Substitutions in a nanobody against peptide-methionine (R)-S-oxide reductase

The site on peptide-methionine (R)-S-oxide reductase posed a problem of mixed chemistry. Aromatic and other nonpolar side chains lay among loops rich in glycine, serine and threonine. A binder covering such a surface has to fit the nonpolar groups while compensating the polar ones for the water they lose. All structures and binding effects described here were computed, and none was measured.

Target sequence: MSLTRYDESADWQKKLTPEQYVVTREKGTEVPFSGIYLNHNEVGMYHCVCCDAPLFSSESKFDAGTGWPSFSEAHGTWERDESNAGVVRRPDNSLGSTGTEVICRQCDAHLGHVFDDGPDPSGQRFCINSTALKFKPREN

Starting nanobody: EVQLVESGGGVVQPGGSLRLSCVASRIILISLFMAWYRQTPGNQRDWLATISFDGTTHYADSVKGRFTVSRDNAKNTVYLQMNSLRPEDTALYYCRDLMAGYWGQGTLVTVSS

Co-folded model of the target and the binder:
């Protein structure tokens, strides 16, 4: 267990609402169709609600017809190379053998899951909890 | 490969009841959220009901009080109990794994005298 990945639950409980804490620190999933960013189309960047790291650009957001915001790639992805992206993937047995959890690279916040049924060219669908995000609009 | 299979559709008189089933045919752990939709020709698929893994349910106003969604996690099955059926409930009914995005192929319900 690494201290950089060790849960500092007391500090996060002070910084986060109960709903944010359950989603980001306890791997909760917000009720489908309830998230404030589901139908949000403003131009800008979605940041980690915990640590403020940039995670997803509005330019990658698309309507997947599900109950959660969907993105075709993570911020910092270069030609499908996620090695410097704001997110990291890891296996998630709660979705069976095909599940892939997406977490914030900086603070390990649970964000959601990624699937291979997304739009071209990435083929990826990042299915992300609004509760894990904080939107910052682009300045005109 | 189809991973969700709906069944239980058929022809029923107005006021009647049907129970639809949706079975996962492979190792899909029932996702956190499963949903039922229906579609009439020329229209979008309309959301009807959602059930979470813990059994919490939500319903569209058009079916609240008449339809009940339930699940049996041991059988990887979700059910839609449809009561007090009306001719306007005639449609192709689909189940969906909301998070993974998978659809079944649908089961037809016809409500007619």
């Amino acid at each position: 267990m690494s201290l950089t990945r060790y849960d500092e639950s007391a500090d996060w409980q002070k910084k986060l609402t109960p709903e944010q804490y359950v989603v980001t620190r306890e791997k909760g999933t917000e009720v489908p169709f309830s998230g404030i960013y589901l139908n949000h189309n403003e131009v800008g960047m979605y940041h980690c609600v915990c640590c403020d790291a940039p995670l997803f650009s509005s330019e990658s957001k698309f309507d997947a017809g599900t109950g959660w915001p969907s993105f075709s790639e993570a911020h910092g992805t270069w030609e499908r190379d996620e090695s410097n992206a704001g997110v990291v993937r890891r296996p998630d047995n709660s979705l069976g053998s095909t599940g892939t959890e997406v977490i914030c690279r900086q603070c390990d916040a649970h964000l959601g899951h990624v699937f291979d049924d997304g739009p071209d060219p990435s083929g990826q669908r990042f299915c992300i909890n609004s509760t894990a995000l904080k939107f910052k609009p682009r300045e005109n | 490969e189809v991973q969700l299979v709906e069944s239980g559709g058929g022809v029923v008189q107005p006021g009647g009841s049907l129970r639809l089933s949706c079975v996962a045919s492979r190792i899909i752990l029932i996702s956190l959220f499963m949903a039922w939709y229906r579609q009439t020709p020329g229209n979008q698929r309309d959301w009807l009901a959602t059930i979470s893994f813990d059994g919490t349910t939500h319903y569209a106003d058009s079916v609240k009080g008449r339809f009940t969604v339930s699940r049996d996690n041991a059988k990887n099955t979700v059910y839609l109990q449809m009561n007090s059926l009306r001719p306007e409930d005639t449609a192709l009914y689909y189940c969906r794994d909301l998070m993974a995005g998978y659809w079944g192929q649908g089961t037809l319900v016809t409500v007619s005298s």

Residues are numbered sequentially along each chain, without an antibody numbering scheme. Every substitution was made in the binder, on the best design at that point, called the parent sequence.

Trial 1. L29R replaced a CDR1 leucine that rested against target S94 and L95. The substitution was computed to be unfavorable and was dropped. The variant could not be placed reliably on the target. A long, charged side chain was probably a poor replacement for leucine beside the nonpolar target L95.

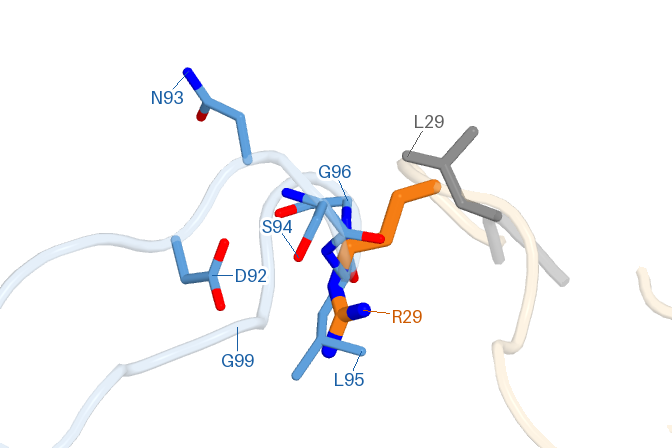
L29R is shown near target S94 and L95, with the variant laid onto the earlier pose, the old side chain gray, the new one orange and target residues blue. Only one of the repeated predictions is pictured each time, with dashes for its possible hydrogen bonds; the text goes by what most predictions agree on, which may be fewer bonds.

Trial 2. L32R, T50V and A100F were made together. Binder L32 in CDR1 had contacted target T29, and T50 in CDR2 had grazed target P32. A100 in CDR3 had touched target F115 and hydrogen-bonded through its backbone to target R125. The set was predicted to stabilize the complex and became the parent sequence. In a shifted pose, R32 hydrogen-bonded to target S97 and the L95 backbone, and V50 settled against target P32. F100 lay against target L95, S97 and F115, without the earlier backbone bond. Binder S31 and Y37 gained hydrogen bonds to the backbone of target L95 and G65, respectively, and binder W47 reached target F33. Added nonpolar contact and better pairing with the loops could both have helped, but no single substitution could be credited.

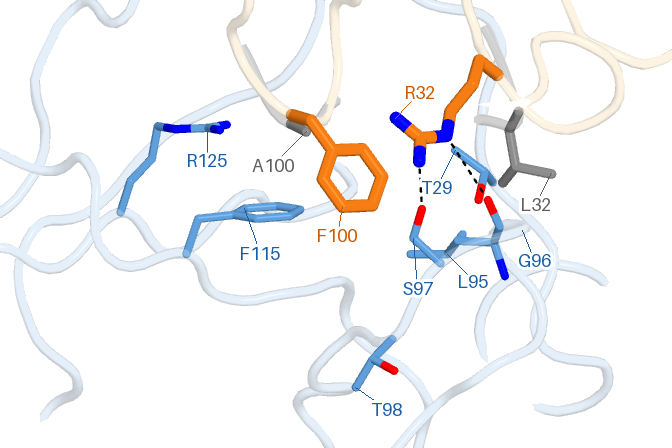
A100F and L32R are shown with target T29, L95, S97, F115 and R125.

Trial 3. F33Y added a hydroxyl to the CDR1 ring that sat against target T29, P32 and W68. It was predicted to be harmless but no real gain, so phenylalanine stayed. Tyrosine kept the same partners, suggesting that the ring supplied the useful contact.

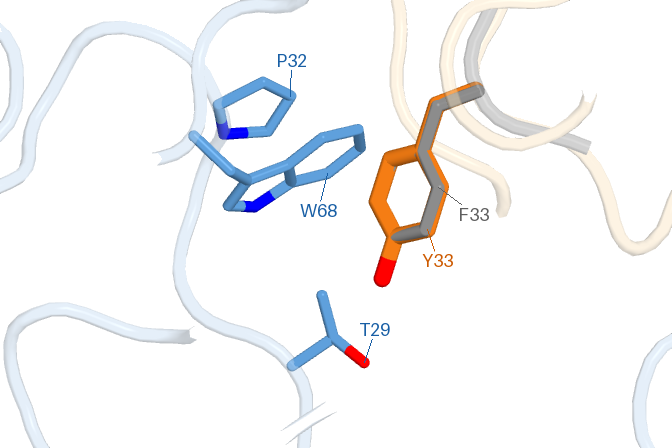
F33Y is shown with target T29, P32 and W68.

Trial 4. S31Q, R32L, H58V and R96Y spanned all three CDRs. Binder S31 had hydrogen-bonded to the backbone of target L95 and G96, and R32 to target L95 and S97. H58 had touched target V31, and R96 had bonded to the target G65 backbone. The combination was computed to be strongly unfavorable and was discarded. No dependable binding geometry emerged. Removing both arginines may have cost important hydrogen bonds, though the effects could not be separated.

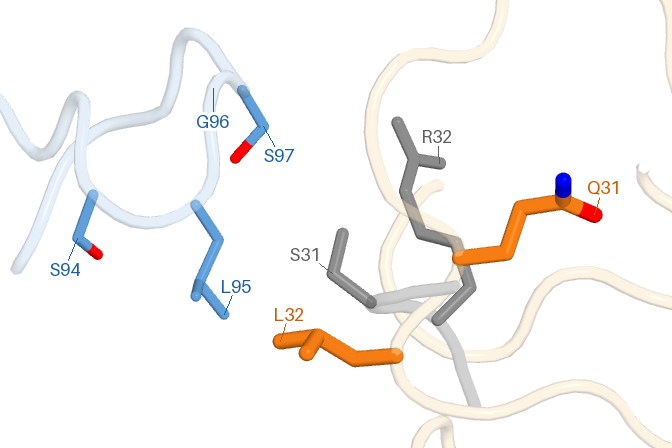
R32L and S31Q are shown beside target S94, L95, G96 and S97.

Trial 5. S31G, F33Y, F100I and G101P came next. Binder S31 had bonded to the target L95 loop, F33 had met target T29, P32 and W68, and F100 had met target L95, S97 and F115. G101 had only brushed target D117 and R125. These changes were predicted to destabilize the complex greatly and were not kept. The pose was uncertain. Since F33Y alone had been tolerated, suspicion fell on the lost serine hydroxyl, the lost ring at 100 or proline's constraint on CDR3.

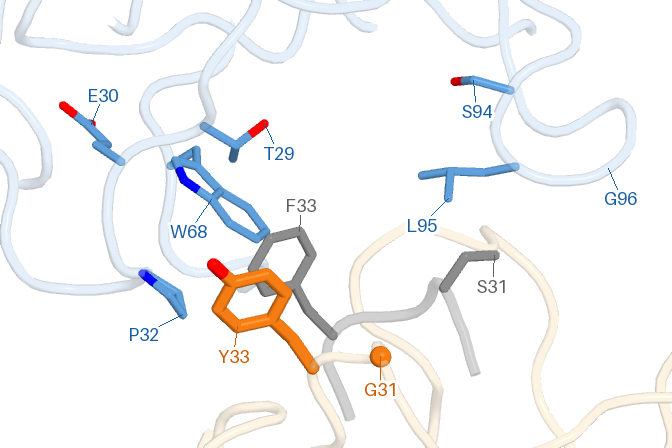
F33Y and S31G are shown with target T29, P32, W68, L95 and G96.

Trial 6. R96Y alone replaced the CDR3 arginine that hydrogen-bonded to the target G65 backbone. It was predicted to be very harmful, and arginine was retained. The model found no convincing placement. Arginine's flexible chain can bring hydrogen-bond donors to a backbone carbonyl, which a rigid tyrosine probably could not reproduce. This substitution could by itself have accounted for trial 4.

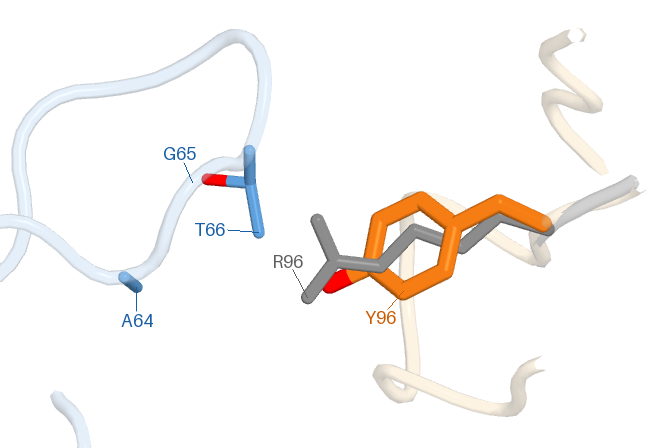
R96Y, laid onto the earlier pose, is shown with target A64, G65 and T66.

Trial 7. S31G, R96L and L98T altered the binder's hydrogen-bonding partners for target L95, G96 and G65, along with a CDR3 leucine touching target P32, F33, T66 and W68. The result was computed to be highly unfavorable, leaving the parent sequence unchanged. New contacts could not be assigned. Leucine has no side-chain donor for G65, and threonine offers less nonpolar surface to W68, so several causes were plausible.

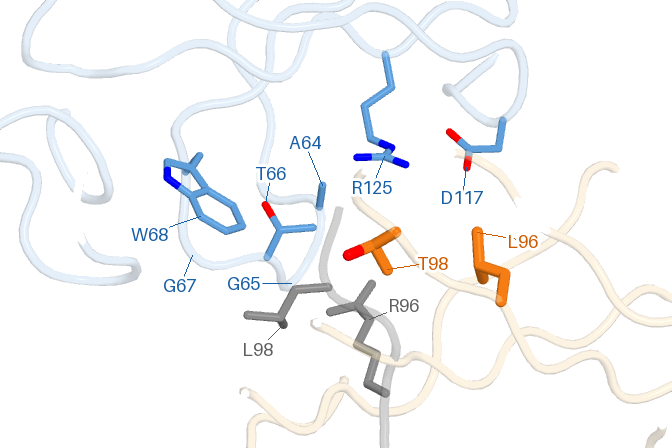
L98T and R96L are shown with target A64, G65, T66 and W68.

Trial 8. S31Y, R32F, R96Q and G101R were combined. Binder S31 and R32 had bonded to the target L95 loop, R96 had bonded to target G65, and G101 had lain at the edge of target D117 and R125. A large destabilization was predicted, and the set was rejected. Its orientation remained unresolved. Glutamine may have been too short to replace R96, while phenylalanine could not supply the side-chain hydrogen bonds of R32.

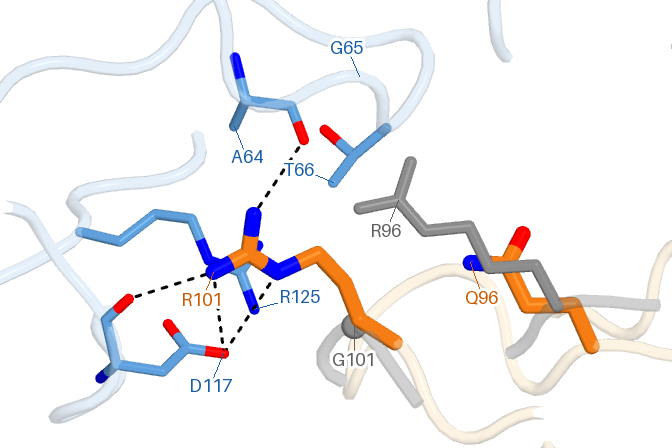
G101R and R96Q are shown with target G65, T66, D117 and R125.

Trial 9. G101S gave a small side chain to the CDR3 position that skimmed target D117 and R125. The substitution was predicted to be helpful and entered the parent sequence. Serine touched the same residues just as lightly, so contacts did not explain the gain. Reduced loop flexibility was one possibility.

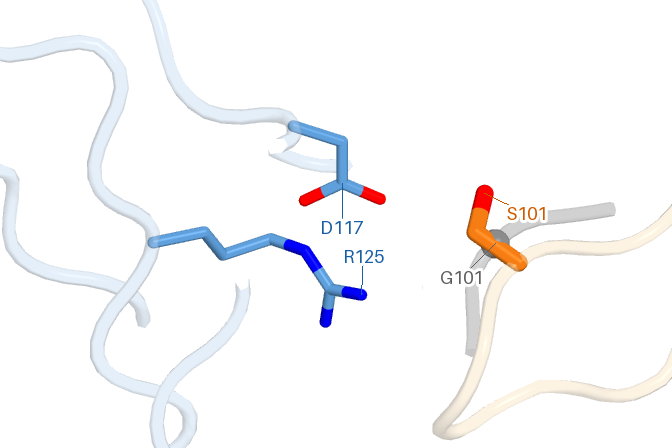
G101S is shown with target D117 and R125.

Trial 10. S31W, F33R and R96P replaced the serine bonded to target L95, the ring against target T29, P32 and W68, and the arginine bonded to target G65. Together they were computed to be severely unfavorable and were abandoned. No trustworthy complex was obtained. Charge in a largely nonpolar patch, proline at 96 or crowding by tryptophan might each have contributed.

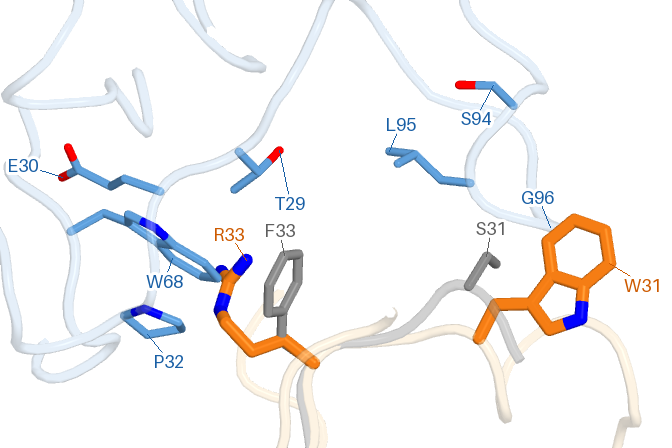
F33R and S31W, laid onto the earlier pose, are shown with target T29, P32, W68 and L95.

Trial 11. I27S, R32P, R96K and F100Y were tested as a group. Binder I27 in CDR1 had grazed target S97, R32 had bonded to target L95 and S97, R96 had bonded to target G65, and F100 had touched target L95, S97 and F115. The group was predicted to be very harmful and went no further. The pose was again unreliable. Lysine preserved the charge at 96, but with proline also removing the donors at 32, this was no clean test of charge alone.

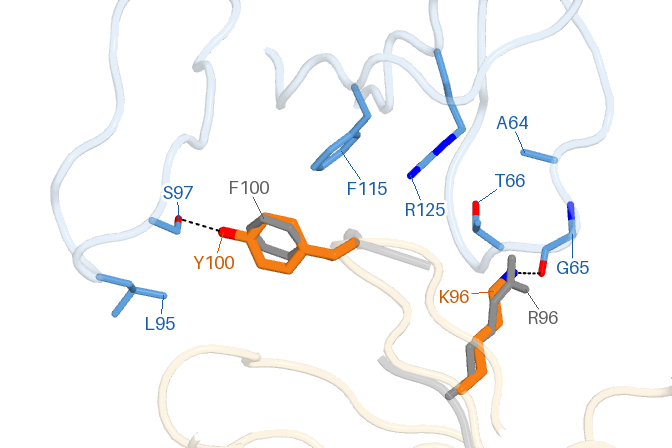
F100Y and R96K are shown with target G65, L95, S97 and F115.

Trial 12. I27E, R32Y and F33N all fell in CDR1. Binder I27 had lightly touched target S97, R32 had bonded to target L95 and S97, and F33 had covered target T29, P32 and W68. They were predicted to destabilize the complex substantially and were set aside. No clear pose was found even with R96 present, suggesting that CDR1 mattered in its own right.

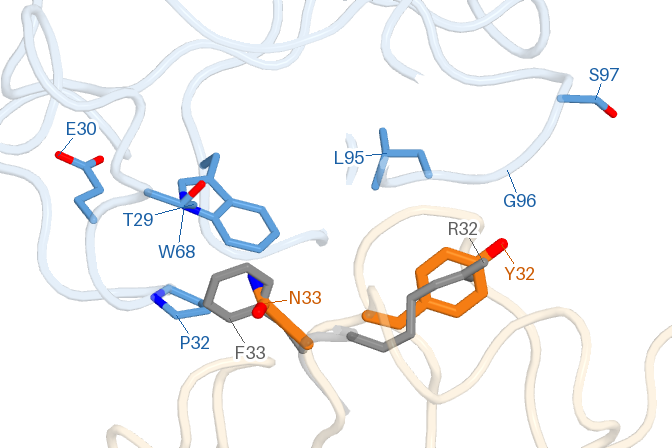
F33N and R32Y are shown with target T29, P32, W68, L95 and S97.

Trial 13. F33A, R96P and S101T changed the ring beside target T29, P32 and W68, the donor to target G65, and the serine near target D117 and R125. The computed effect was strongly unfavorable, so the parent sequence stood. The variant had no well-defined placement. Losing both the ring and the arginine seemed the likeliest cause, and the effect of threonine remained unknown.

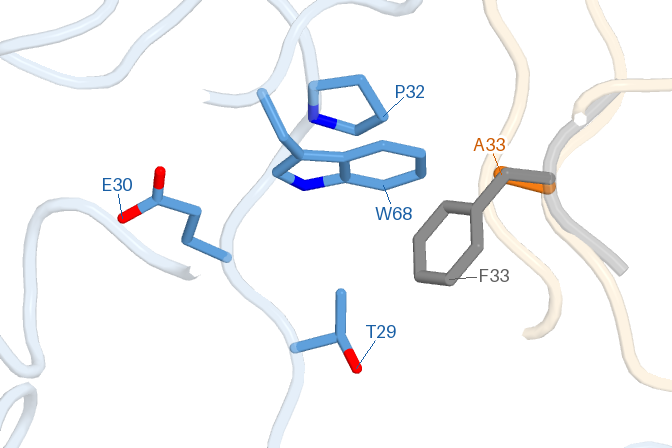
F33A, laid onto the earlier pose, is shown with target T29, P32 and W68.

Trial 14. S31L, F53P, T56S and M99L were introduced together. Binder S31 had touched target L95 and bonded to its backbone. In CDR2, F53 had lacked a consistent partner and T56 had grazed target V31. M99 in CDR3 had contacted target W68, H113 and F115, with a backbone bond to target R125. The combination was computed to be favorable and became the parent sequence. L99 preserved those interactions and also reached target C127. L31 still touched target L95 but gave up the hydrogen bond, which was evidently dispensable here. Neither P53 nor S56 made lasting contact, and binder H58 and L98 lost contact with target F33. A closer fit by L99 was a plausible but unisolated explanation.

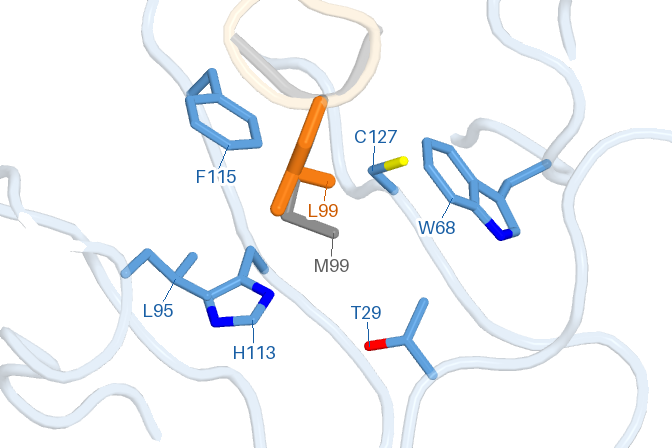
M99L is shown with target W68, H113, F115 and C127.

Trial 15. R32Y alone replaced the arginine bonded to target S97 and the L95 backbone. The substitution was predicted to be very harmful and was not adopted. Tyrosine lay against target L95 and still bonded to its backbone, but the S97 bond disappeared. Binder L31 also lost target L95, and L99 lost target H113 and C127. Arginine's ability to bridge two loop residues may therefore have helped seat the wider interface.

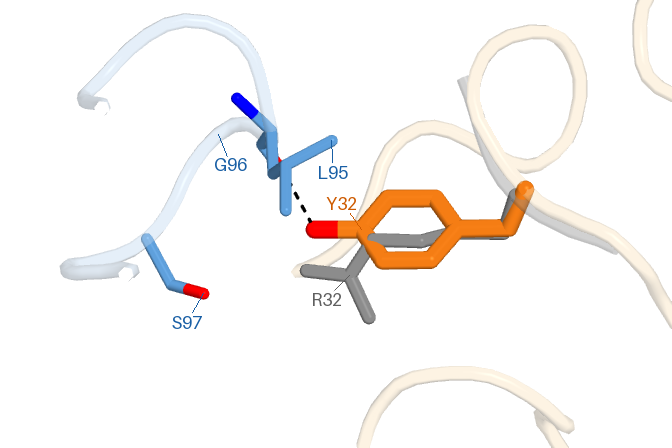
R32Y is shown with target L95, G96 and S97.

Trial 16. L99V shortened the side chain that met target W68, H113, F115 and C127. It was computed to be unfavorable, and leucine stayed. Valine kept W68, F115 and the backbone bond to target R125, but lost H113 and C127. It was probably too short to fill the space.

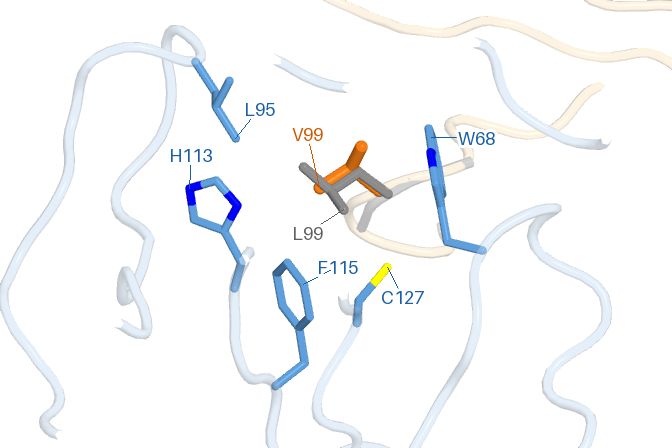
L99V is shown with target W68, H113, F115 and C127.

The best design came from trial 14 and carried S31L, L32R, T50V, F53P, T56S, M99L, A100F and G101S. It was predicted to be far more favorable than the start, with a confidently modelled interface.

Final nanobody: EVQLVESGGGVVQPGGSLRLSCVASRIILILRFMAWYRQTPGNQRDWLAVISPDGSTHYADSVKGRFTVSRDNAKNTVYLQMNSLRPEDTALYYCRDLLFSYWGQGTLVTVSS

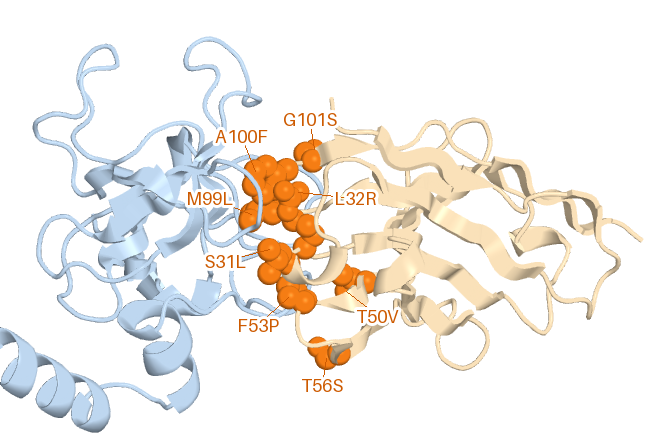
The final complex is shown with the target pale blue, the binder pale orange and side chains that differ from the start as orange spheres.

The predictions favored a nonpolar center flanked by arginines that hydrogen-bond to target loops. Binder R96 reached the backbone of target A64 and G65, while R32 bridged target L95 and S97. Tyrosine was a poor replacement for either, and every variant lacking R96 fared badly, although most carried other changes. The center favored an aromatic ring at binder 33 and leucine at 98, both against target P32 and W68. Position 99 called for a nonpolar side chain long enough to reach target H113 and C127, with its backbone bonded to target R125. Binder L31, V50, H58 and F100 and framework Y37 and W47 completed the interface, though their individual value was untested, and serine was preferred to glycine at 101. The predictions argued against replacing either arginine, shortening L99 to valine or putting arginine at 29, and, less directly, against removing the ring at 33.